The starting design was an 89-residue minibinder resting against the surface loops of an SMP-30/Gluconolaconase/LRE-like region-containing protein from Actinomycetes. Every structure and binding outcome described here was computed, and none was measured.

Target sequence: MRVLLAAMAVLVLFTGTAQAKPRHIEARSPSLHPEGVAWDLSRGQFLVSSLRHGTVSLVGTNGRVRPLVTGTHMVSTFGLQVDGGRLLVAYGDIGFGERSVPGQSGLGIFDLRTGRALKYVDIPNGANDIAVDPRGNAYVTGALGDTIWKVGRDGTVTPFARDSRLGGPSIGNNGIAWDPRGFLVTGHYTDGTLFKVTQNHVEELPAPKLPGADGLTLTPQGLVVVTNGLAAPGRNAVTLLDTRTWQVKSQRDWKTAPTTAARTPHGTYVLSGRVDLLVRGETTDEFSLDR

Starting binder: MEIAEILKEHPEIVKLPFRFILYKIYNQNPDDPEQLEIVKELLEILKKMKEAGKIEEGSKEKIDKILRENGFTDEEIEQVEEQLKEELS

Predicted structure:
């Protein structure tokens, strides 16, 4: 009788620790074409952007989609970041939205619980992706310019670093991540160079070139670099870099053009929003998250 | 304004990254109707080059002038020229 009870206790503990979230999450929502993704720890759900609608939606690990940020101010939404009770959204008009607001480029700040808009701030030159430091400062890539912008908690926008190597004639500095050692890492989308960035200082990292470098996600295993061929000679791939040496630890090909990833308690999920279809003027309701 | 609608009339230019180059030019002065005419001029040059399969003499000078007048550096202009060669090959 004691042996049977001990065996049952071990089975309960073992089965209770073995349940994992799906490796592949299929979701659908009308023509969403998400480009950015973040993890909402408070809900245990993903947040995804929309190139077509300029919204932010919640996506469960079961693939169910619900609106969170709605309205018509933002033409397209790109990078997303959660900072405590704030949701930060890079937005603008680069020709993928249902509407046009020429020159629109900014950072939207929302209440994470309600989706209510708290503030919109203009960001020059194609706001694209966001990193947040431990003090709540946001760092926004200006993907059509040569500047990374700092946005304080009060909404004040200042240049953080300006360097011609962050820019180019097309998409330059794109993905961005905060390294807890106290610096930013950003990638140049077109030529694939990675940079360490501090206040007014840009240093090339000794990483291999990764053309098409889009989203950057820092994880305990290293820096996840998502690449695509949407507008650069990039592979559809996910590369893991060692953050001490910046050398490749692993690389995995992707079937459709991935744009970015979100770190979660269940693993790092890579977003496939079918932006490849949208670039061709086609739409789909389906998108996926894969770890 | 109407930049996205004009790009629909030129499907041969829809390919990125030229879309973003045109958006950079347009965003220099998006409220000025003459800025849209500059974008249209560049679109016609690019269309002719794609139809011809090469960079024609005189077209390079026009492209460089447009880019320089719209905030592109000499280094950026060289990068655009390299990109045009790749698109035509």
């Amino acid at each position: 009788m004691r042996v049977l009870l001990a065996a049952m206790a071990v089975l309960v503990l073992f089965t209770g620790t073995a349940q994992a979230k799906p490796r592949h999450i299929e979701a659908r929502s009308p023509s969403l074409h998400p480009e950015g993704v973040a993890w909402d720890l408070s809900r245990g759900q993903f947040l995804v952007s929309s190139l077509r609608h300029g919204t932010v939606s919640l996506v469960g690990t079961n693939g169910r989609v619900r609106p969170l940020v709605t309205g018509t101010h933002m033409v397209s939404t790109f990078g997303l970041q959660v900072d405590g009770g704030r949701l930060l959204v890079a937005y603008g008009d680069i020709g993928f939205g249902e509407r046009s607001v020429p020159g629109q480029s900014g950072l939207g700040i929302f209440d994470l619980r309600t989706g209510r808009a708290l503030k919109y701030v203009d960001i020059p030159n194609g706001a694209n992706d966001i990193a947040v430091d431990p003090r709540g400062n946001a760092y926004v890539t200006g993907a059509l310019g040569d500047t990374i912008w700092k946005v304080g908690r009060d909404g004040t926008v200042t240049p953080f670093a300006r360097d011609s190597r962050l820019g180019g004639p097309s998409i330059g500095n794109n993905g961005i991540a905060w390294d807890p050692r106290g610096f930013l890492v950003t990638g140049h989308y077109t030529d694939g160079t990675l940079f360490k960035v501090t206040q007014n200082h840009v240093e090339e990292l000794p990483a291999p070139k990764l053309p098409g470098a889009d989203g950057l996600t820092l994880t305990p295993q290293g820096l996840v670099v998502v690449t695509n061929g949407l507008a650069a000679p990039g592979r559809n791939a996910v590369t893991l870099l060692d953050t001490r040496t910046w050398q490749v630890k692993s690389q995995r090909d992707w079937k459709t053009a991935p744009t970015t990833a979100a770190r979660t308690p269940h693993g790092t999920y890579v977003l496939s929003g079918r932006v490849d279809l949208l670039v061709r003027g086609e739409t789909t309701d389906e998108f996926s998250l894969d770890r | 304004m109407e930049i996205a609608e004009i790009l629909k009339e030129h499907p041969e230019i829809v390919k990125l990254p030229f879309r973003f180059i045109l958006y950079k030019i347009y965003n220099q002065n998006p409220d000025d109707p003459e800025q849209l005419e500059i974008v249209k001029e560049l679109l016609e040059i690019l269309k002719k080059m794609k139809e011809a399969g090469k960079i024609e003499e005189g077209s390079k000078e026009k492209i460089d002038k447009i880019l320089r007048e719209n905030g592109f550096t000499d280094e950026e202009i060289e990068q655009v020229e390299e990109q045009l060669k790749e698109e035509l090959s």

The binder's second helix made most of the contacts. Its Phe20, Ile21, Tyr23 and Tyr26 lay against a target surface rich in glycine, proline and other nonpolar residues, while its Arg19, Lys24 and Asn27 hydrogen-bonded to the target's backbone. The binder's Phe72, Glu76, Gln79 and Val80, in and near the fifth helix, gathered around target Pro169.

## Round 1: Glu2 to Asp

The binder's Glu2, a loop residue with no lasting target contact, was shortened to Asp. The result was predicted to be on par with the starting design, which stayed in place. Asp2 only grazed target Ser100, probably too lightly to matter.

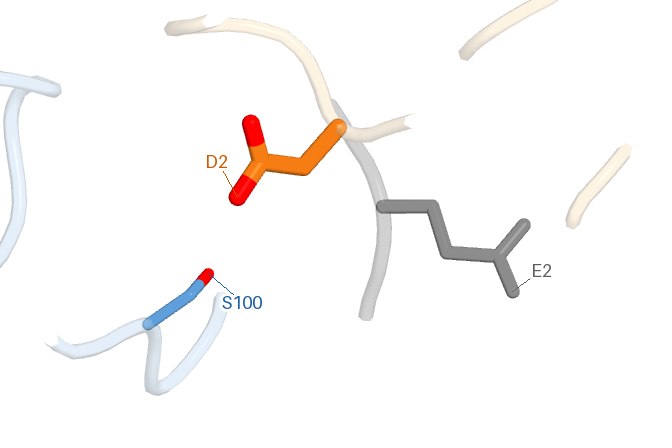
Glu2 to Asp beside target Ser100, with the old side chain gray, the new one orange and the target blue. The close-ups each come from a single predicted structure, whose polar contacts are dashed; a bond that most other predictions lack is treated as absent in the text.

## Round 2: Glu76 to Arg

The binder's Glu76, which rested on target Gly168 and Pro169, became Arg. Modelled association seemed to hold, and the substitution was not kept. Arg76 retained those contacts and hydrogen-bonded to the backbone of target Ser164. Gains may have been offset by losses elsewhere, including the bond from binder Arg19 to target Gly95.

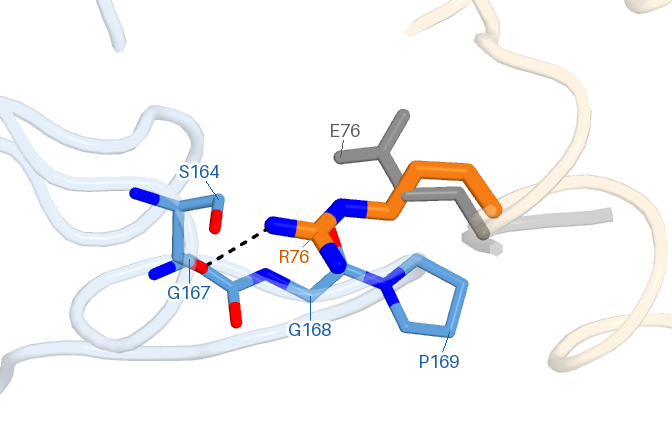
Glu76 to Arg, with target Ser164, Gly168 and Pro169.

## Round 3: Lys24 to Asn and Tyr26 to Phe

The binder's Lys24, hydrogen-bonded to the backbone of target Gly168, became Asn, and its Tyr26, lying on target Pro102, became Phe. This form was predicted to grip the target far less tightly and was dropped. It could not be placed reliably. Lysine's reach or tyrosine's hydroxyl may have mattered, but the two effects could not be separated.

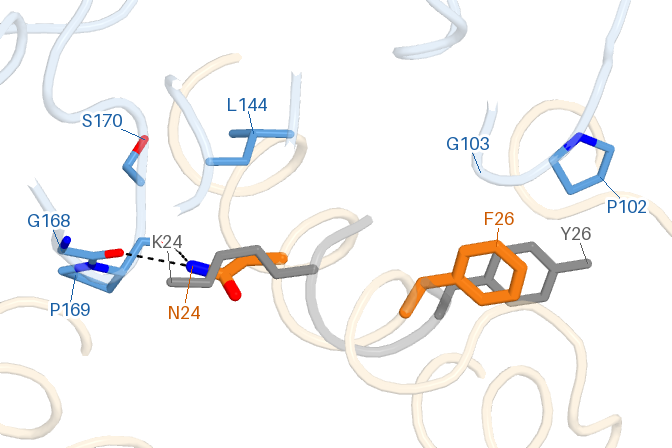
Lys24 to Asn and Tyr26 to Phe, with target Pro102, Leu144 and Gly168.

## Round 4: Phe20 to Ile

The binder's Phe20 sat against target Ile171 and Ala231. Changing it to Ile strongly favored predicted binding, making this the best design so far.

Ile20 touched target Ile94, Ser170 and Ile171. Nearby, binder Leu16 gained contact with target Phe96 and Val279, and binder Pro17 with target Ala231, although the binder's Arg19 and Tyr23 lost their hydrogen bonds to target Gly95. The smaller, branched side chain plausibly let the helix settle more snugly onto the nonpolar surface.

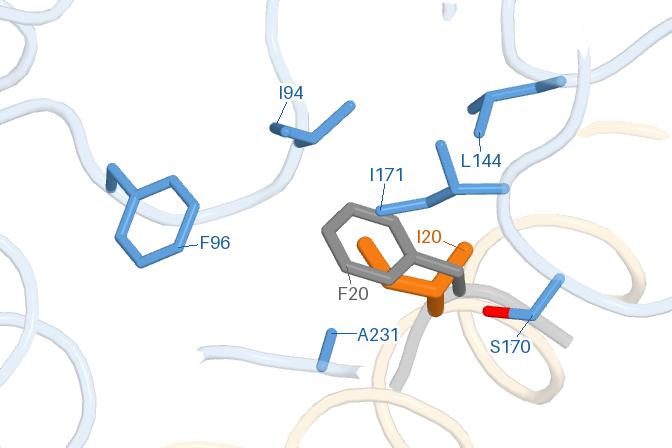
Phe20 to Ile among target Ile94, Ser170, Ile171 and Ala231.

## Round 5: Ile21 to Thr

The binder's Ile21 leaned on target Pro169 and Ser170. With Thr there, the binder was expected to bind about as avidly as the best design so far, which was retained. Thr21 hydrogen-bonded to the backbone of target Pro169, but the binder's Lys24 and Asn27 lost bonds to the target's backbone, suggesting an even trade.

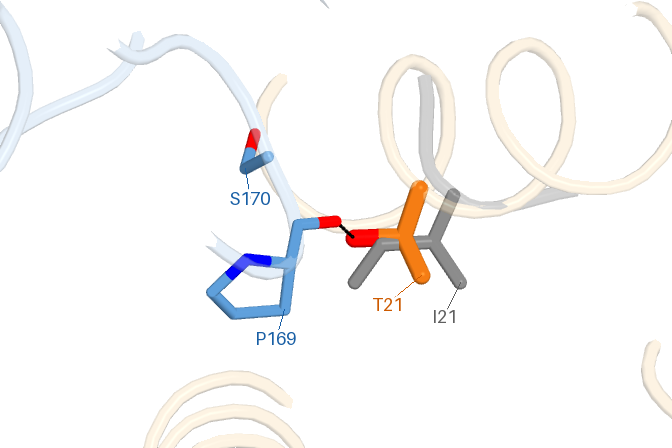
Ile21 to Thr beside target Pro169 and Ser170.

## Round 6: Arg19 to Lys and Glu76 to Met

The binder's Arg19, by now hydrogen-bonded to the backbone of target Val279, became Lys, and its Glu76, on target Gly168 and Pro169, became Met. Predicted binding roughly matched the best design so far, and neither was adopted. Lys19 bonded to the backbone of target Gly95 instead, while Met76 kept glutamate's partners. Binder Leu16 reached target Leu230, perhaps balancing contacts lost at target Pro169 and Ser170.

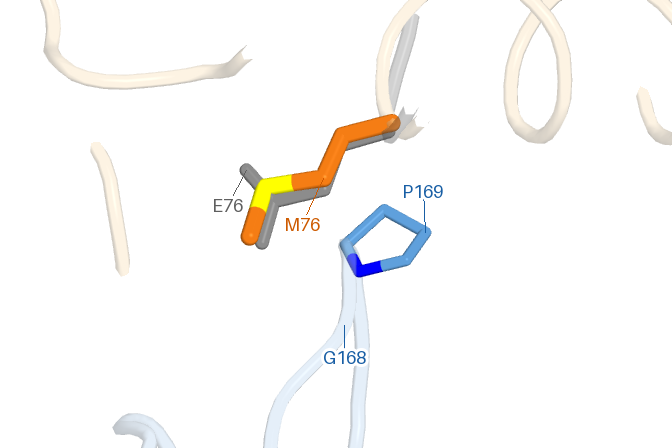
Glu76 to Met beside target Gly168 and Pro169.

## Round 7: Ile21 to Thr and Glu76 to Met

This round paired Ile21 to Thr with Glu76 to Met, at binder positions that both touched target Pro169. Computed association seemed to improve, and both substitutions were carried forward.

Thr21 hydrogen-bonded to the backbone of target Pro169, and Met76 lay against target Gly168 and Pro169. Binder Leu16 gained target Leu230 and binder Pro30 gained target Gly103, though binder Lys24 lost contacts. A hydroxyl for the backbone and an uncharged chain for the proline may have suited this loop jointly, since neither substitution had helped in its earlier setting.

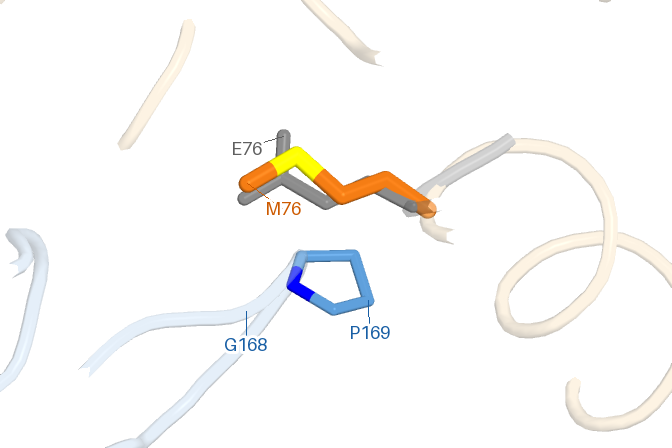
Glu76 to Met, with target Gly168 and Pro169.

## Round 8: Pro17 to Leu and Tyr26 to Phe

The binder's Pro17, which touched target Ala231 and hydrogen-bonded through its backbone to target Ser170, became Leu. Its Tyr26, on target Pro102, became Phe. This form had a far weaker predicted grip and was discarded. No trustworthy pose emerged to explain why, though losing proline's rigidity or tyrosine's hydroxyl could have contributed.

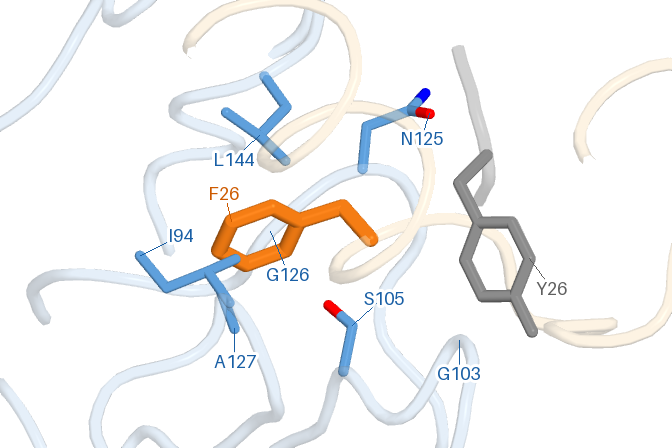
Tyr26 to Phe, overlaid on the earlier design's pose, with target Ile94, Gly103 and Leu144.

## Round 9: Leu16 to Ile

The binder's Leu16 nestled among target Phe96, Leu230, Ala231 and Val279. Replacing it with Ile strongly disfavored modelled binding, so Leu stayed. Ile16 kept the other partners but lost target Phe96. Isoleucine is the same size as leucine but branches closer to the backbone, so shape probably mattered here.

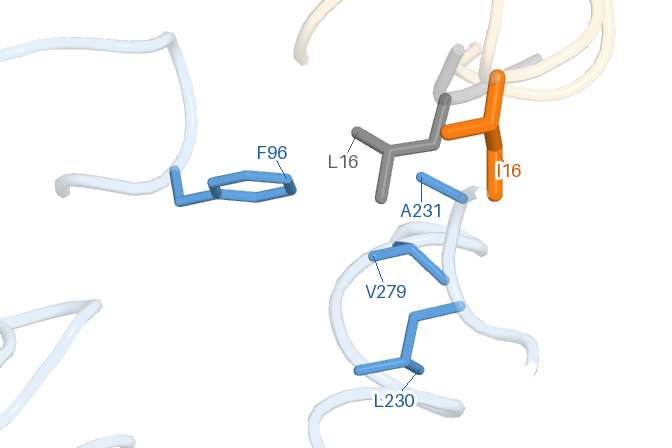
Leu16 to Ile among target Phe96, Leu230, Ala231 and Val279.

## Round 10: Met1 to Phe and Arg19 to Lys

The binder's Met1, without a stable target contact, became Phe, and its Arg19, bonded to the backbone of target Val279, became Lys. This binder was expected to bind less avidly than the best design so far and was set aside. Phe1 found no steady partner, while Lys19 lost the bond and only brushed target Gly95. Either substitution could have been responsible.

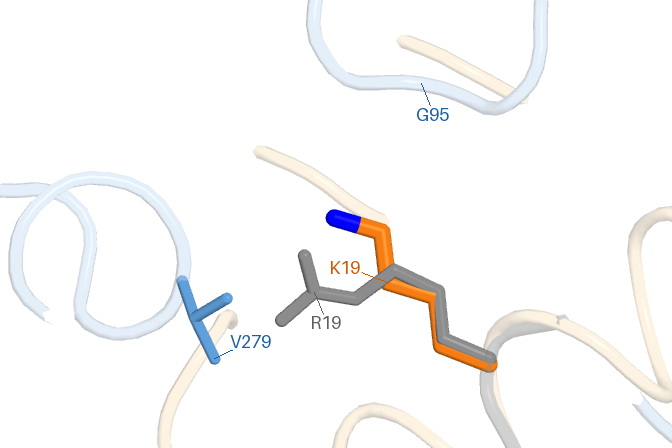
Arg19 to Lys, with target Gly95 and Val279.

## Round 11: Arg19 to Lys

Here binder Arg19, with its bond to target Val279, became Lys on its own. The variant was predicted to be level with the best design so far, and Arg remained. Lys19 made no lasting contact, so the bond appeared dispensable. That pointed to Phe1, or the pairing, as the problem in round 10, although the contacts did not show why.

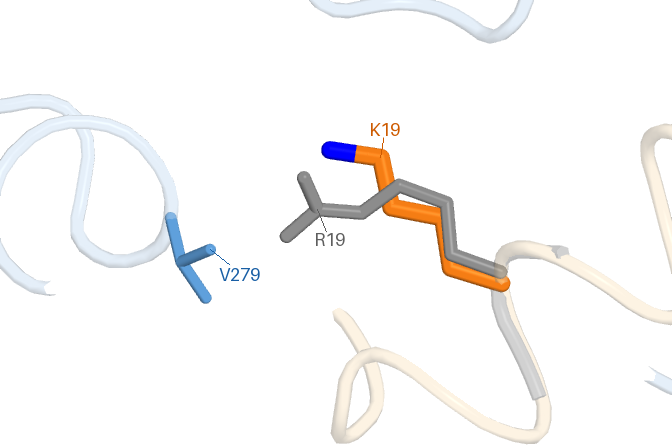
Arg19 to Lys, with target Val279.

## Round 12: Glu2 to Asp and Pro30 to Tyr

The binder's Glu2, still without a steady partner, became Asp, and its Pro30, in a loop against target Pro102 and Gly103, became Tyr. With the pair, predicted association improved, giving a new best design so far.

Asp2 hydrogen-bonded to target Ser100, Tyr30 kept proline's partners, and the binder's Ile20 and Lys24 gained contact with target Leu144. Aromatic rings often stack well on proline, which may have helped. However, Tyr30 was never tried alone, and Asp2 had been neutral only in an earlier design, so neither could take sole credit.

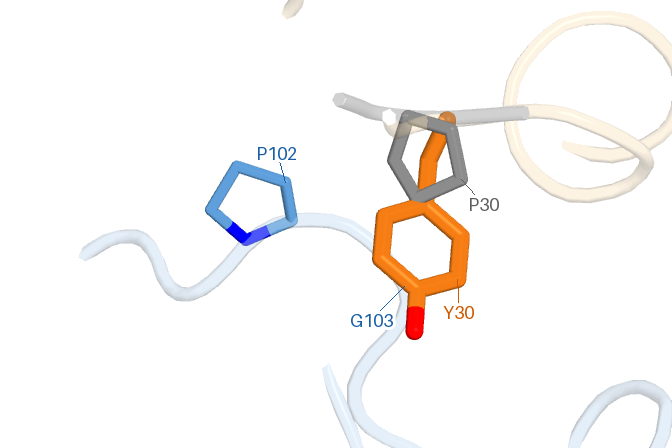
Pro30 to Tyr beside target Pro102 and Gly103.

## Round 13: Leu16 to Val

The binder's Leu16, still touching target Phe96, Leu230, Ala231 and Val279, was shortened to Val. This form was computed to hold the target far less tightly and was rejected. Val16 reached only target Ala231 and Val279, and the binder's Ile20 and Lys24 no longer packed against target Leu144. Like isoleucine, valine apparently lacked the shape to span this patch.

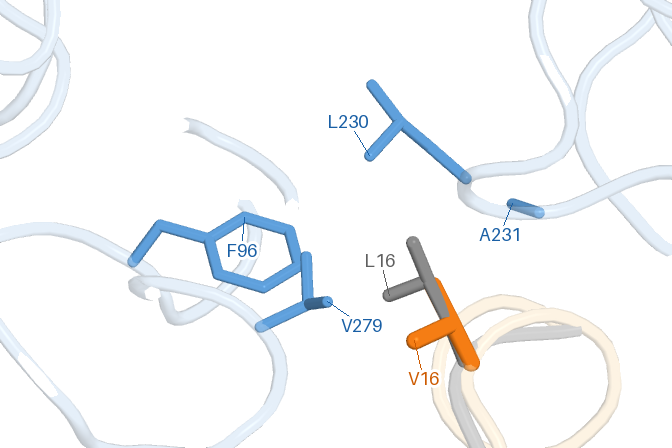
Leu16 to Val among target Phe96, Leu230, Ala231 and Val279.

## Round 14: Tyr23 to Asn and Tyr26 to Trp

The binder's Tyr23, covering target Ile94 and Gly95, became Asn, and its Tyr26, on target Pro102, became Trp. Applied to the best design so far, the pair heavily disfavored predicted binding and was not kept. The binder's placement was uncertain, leaving lost packing at position 23 and crowding at position 26 as guesses.

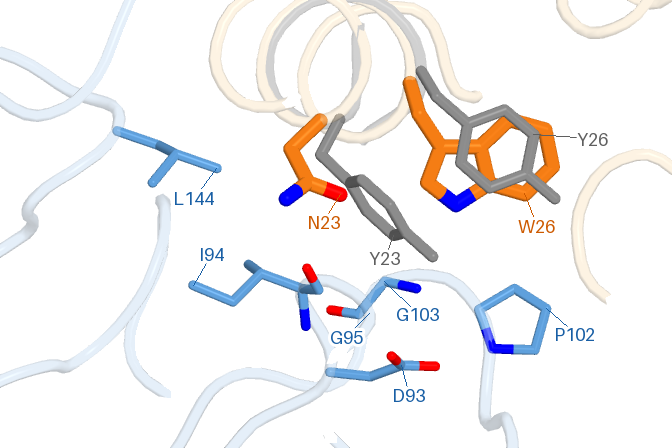
Tyr23 to Asn and Tyr26 to Trp, overlaid on the earlier design's pose, with target Ile94, Gly95 and Pro102.

## Round 15: Thr21 to Val and Tyr26 to Asp

The binder's Thr21, bonded to the backbone of target Pro169, became Val, and its Tyr26, against target Pro102, became Asp. This binder was expected to bind far less avidly and was dropped. No dependable pose was found. Valine lacks threonine's hydroxyl, and aspartate swaps a ring for a charge, so either could have hurt.

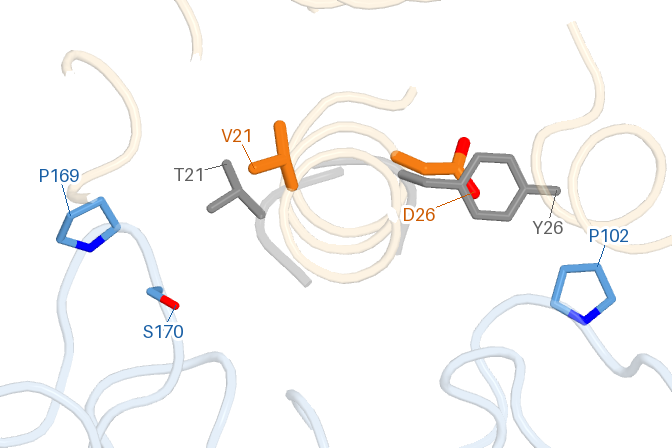
Thr21 to Val and Tyr26 to Asp, with target Pro102, Pro169 and Ser170.

## What this target wants from a binder

The best design overall came from round 12 and was predicted to bind far better than the start. It carried Glu2 to Asp, Phe20 to Ile, Ile21 to Thr, Pro30 to Tyr and Glu76 to Met.

Final binder: MDIAEILKEHPEIVKLPFRITLYKIYNQNYDDPEQLEIVKELLEILKKMKEAGKIEEGSKEKIDKILRENGFTDEMIEQVEEQLKEELS

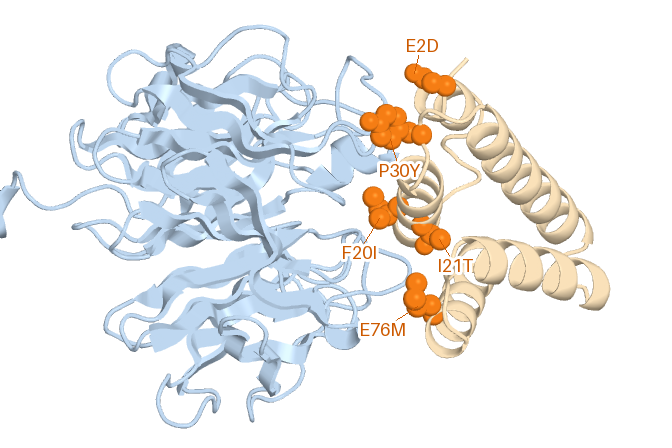
The final complex, with the target pale blue, the binder pale orange and side chains that differ from the start as orange spheres.

The predictions favored well-fitted nonpolar side chains on the binder's second helix. The clearest cases were Leu16, spanning target Phe96, Leu230, Ala231 and Val279, and Ile20, against target Ile94, Leu144 and Ile171. Around target Pro169, they favored a small hydrogen-bond donor, binder Thr21, together with a flexible nonpolar chain, binder Met76. The binder's short acidic Asp2 and aromatic Tyr30 likewise helped as a pair, along the target loop from Ser100 to Gly103. Binder position 19 tolerated either Arg or Lys.

The predictions argued against Ile or Val at binder position 16, Phe at 20 and possibly Phe at 1. They also supported keeping the binder's Pro17, Tyr23, Lys24 and especially Tyr26, with less certainty: every variant that replaced Tyr26 fared far worse, but each also changed another interface residue.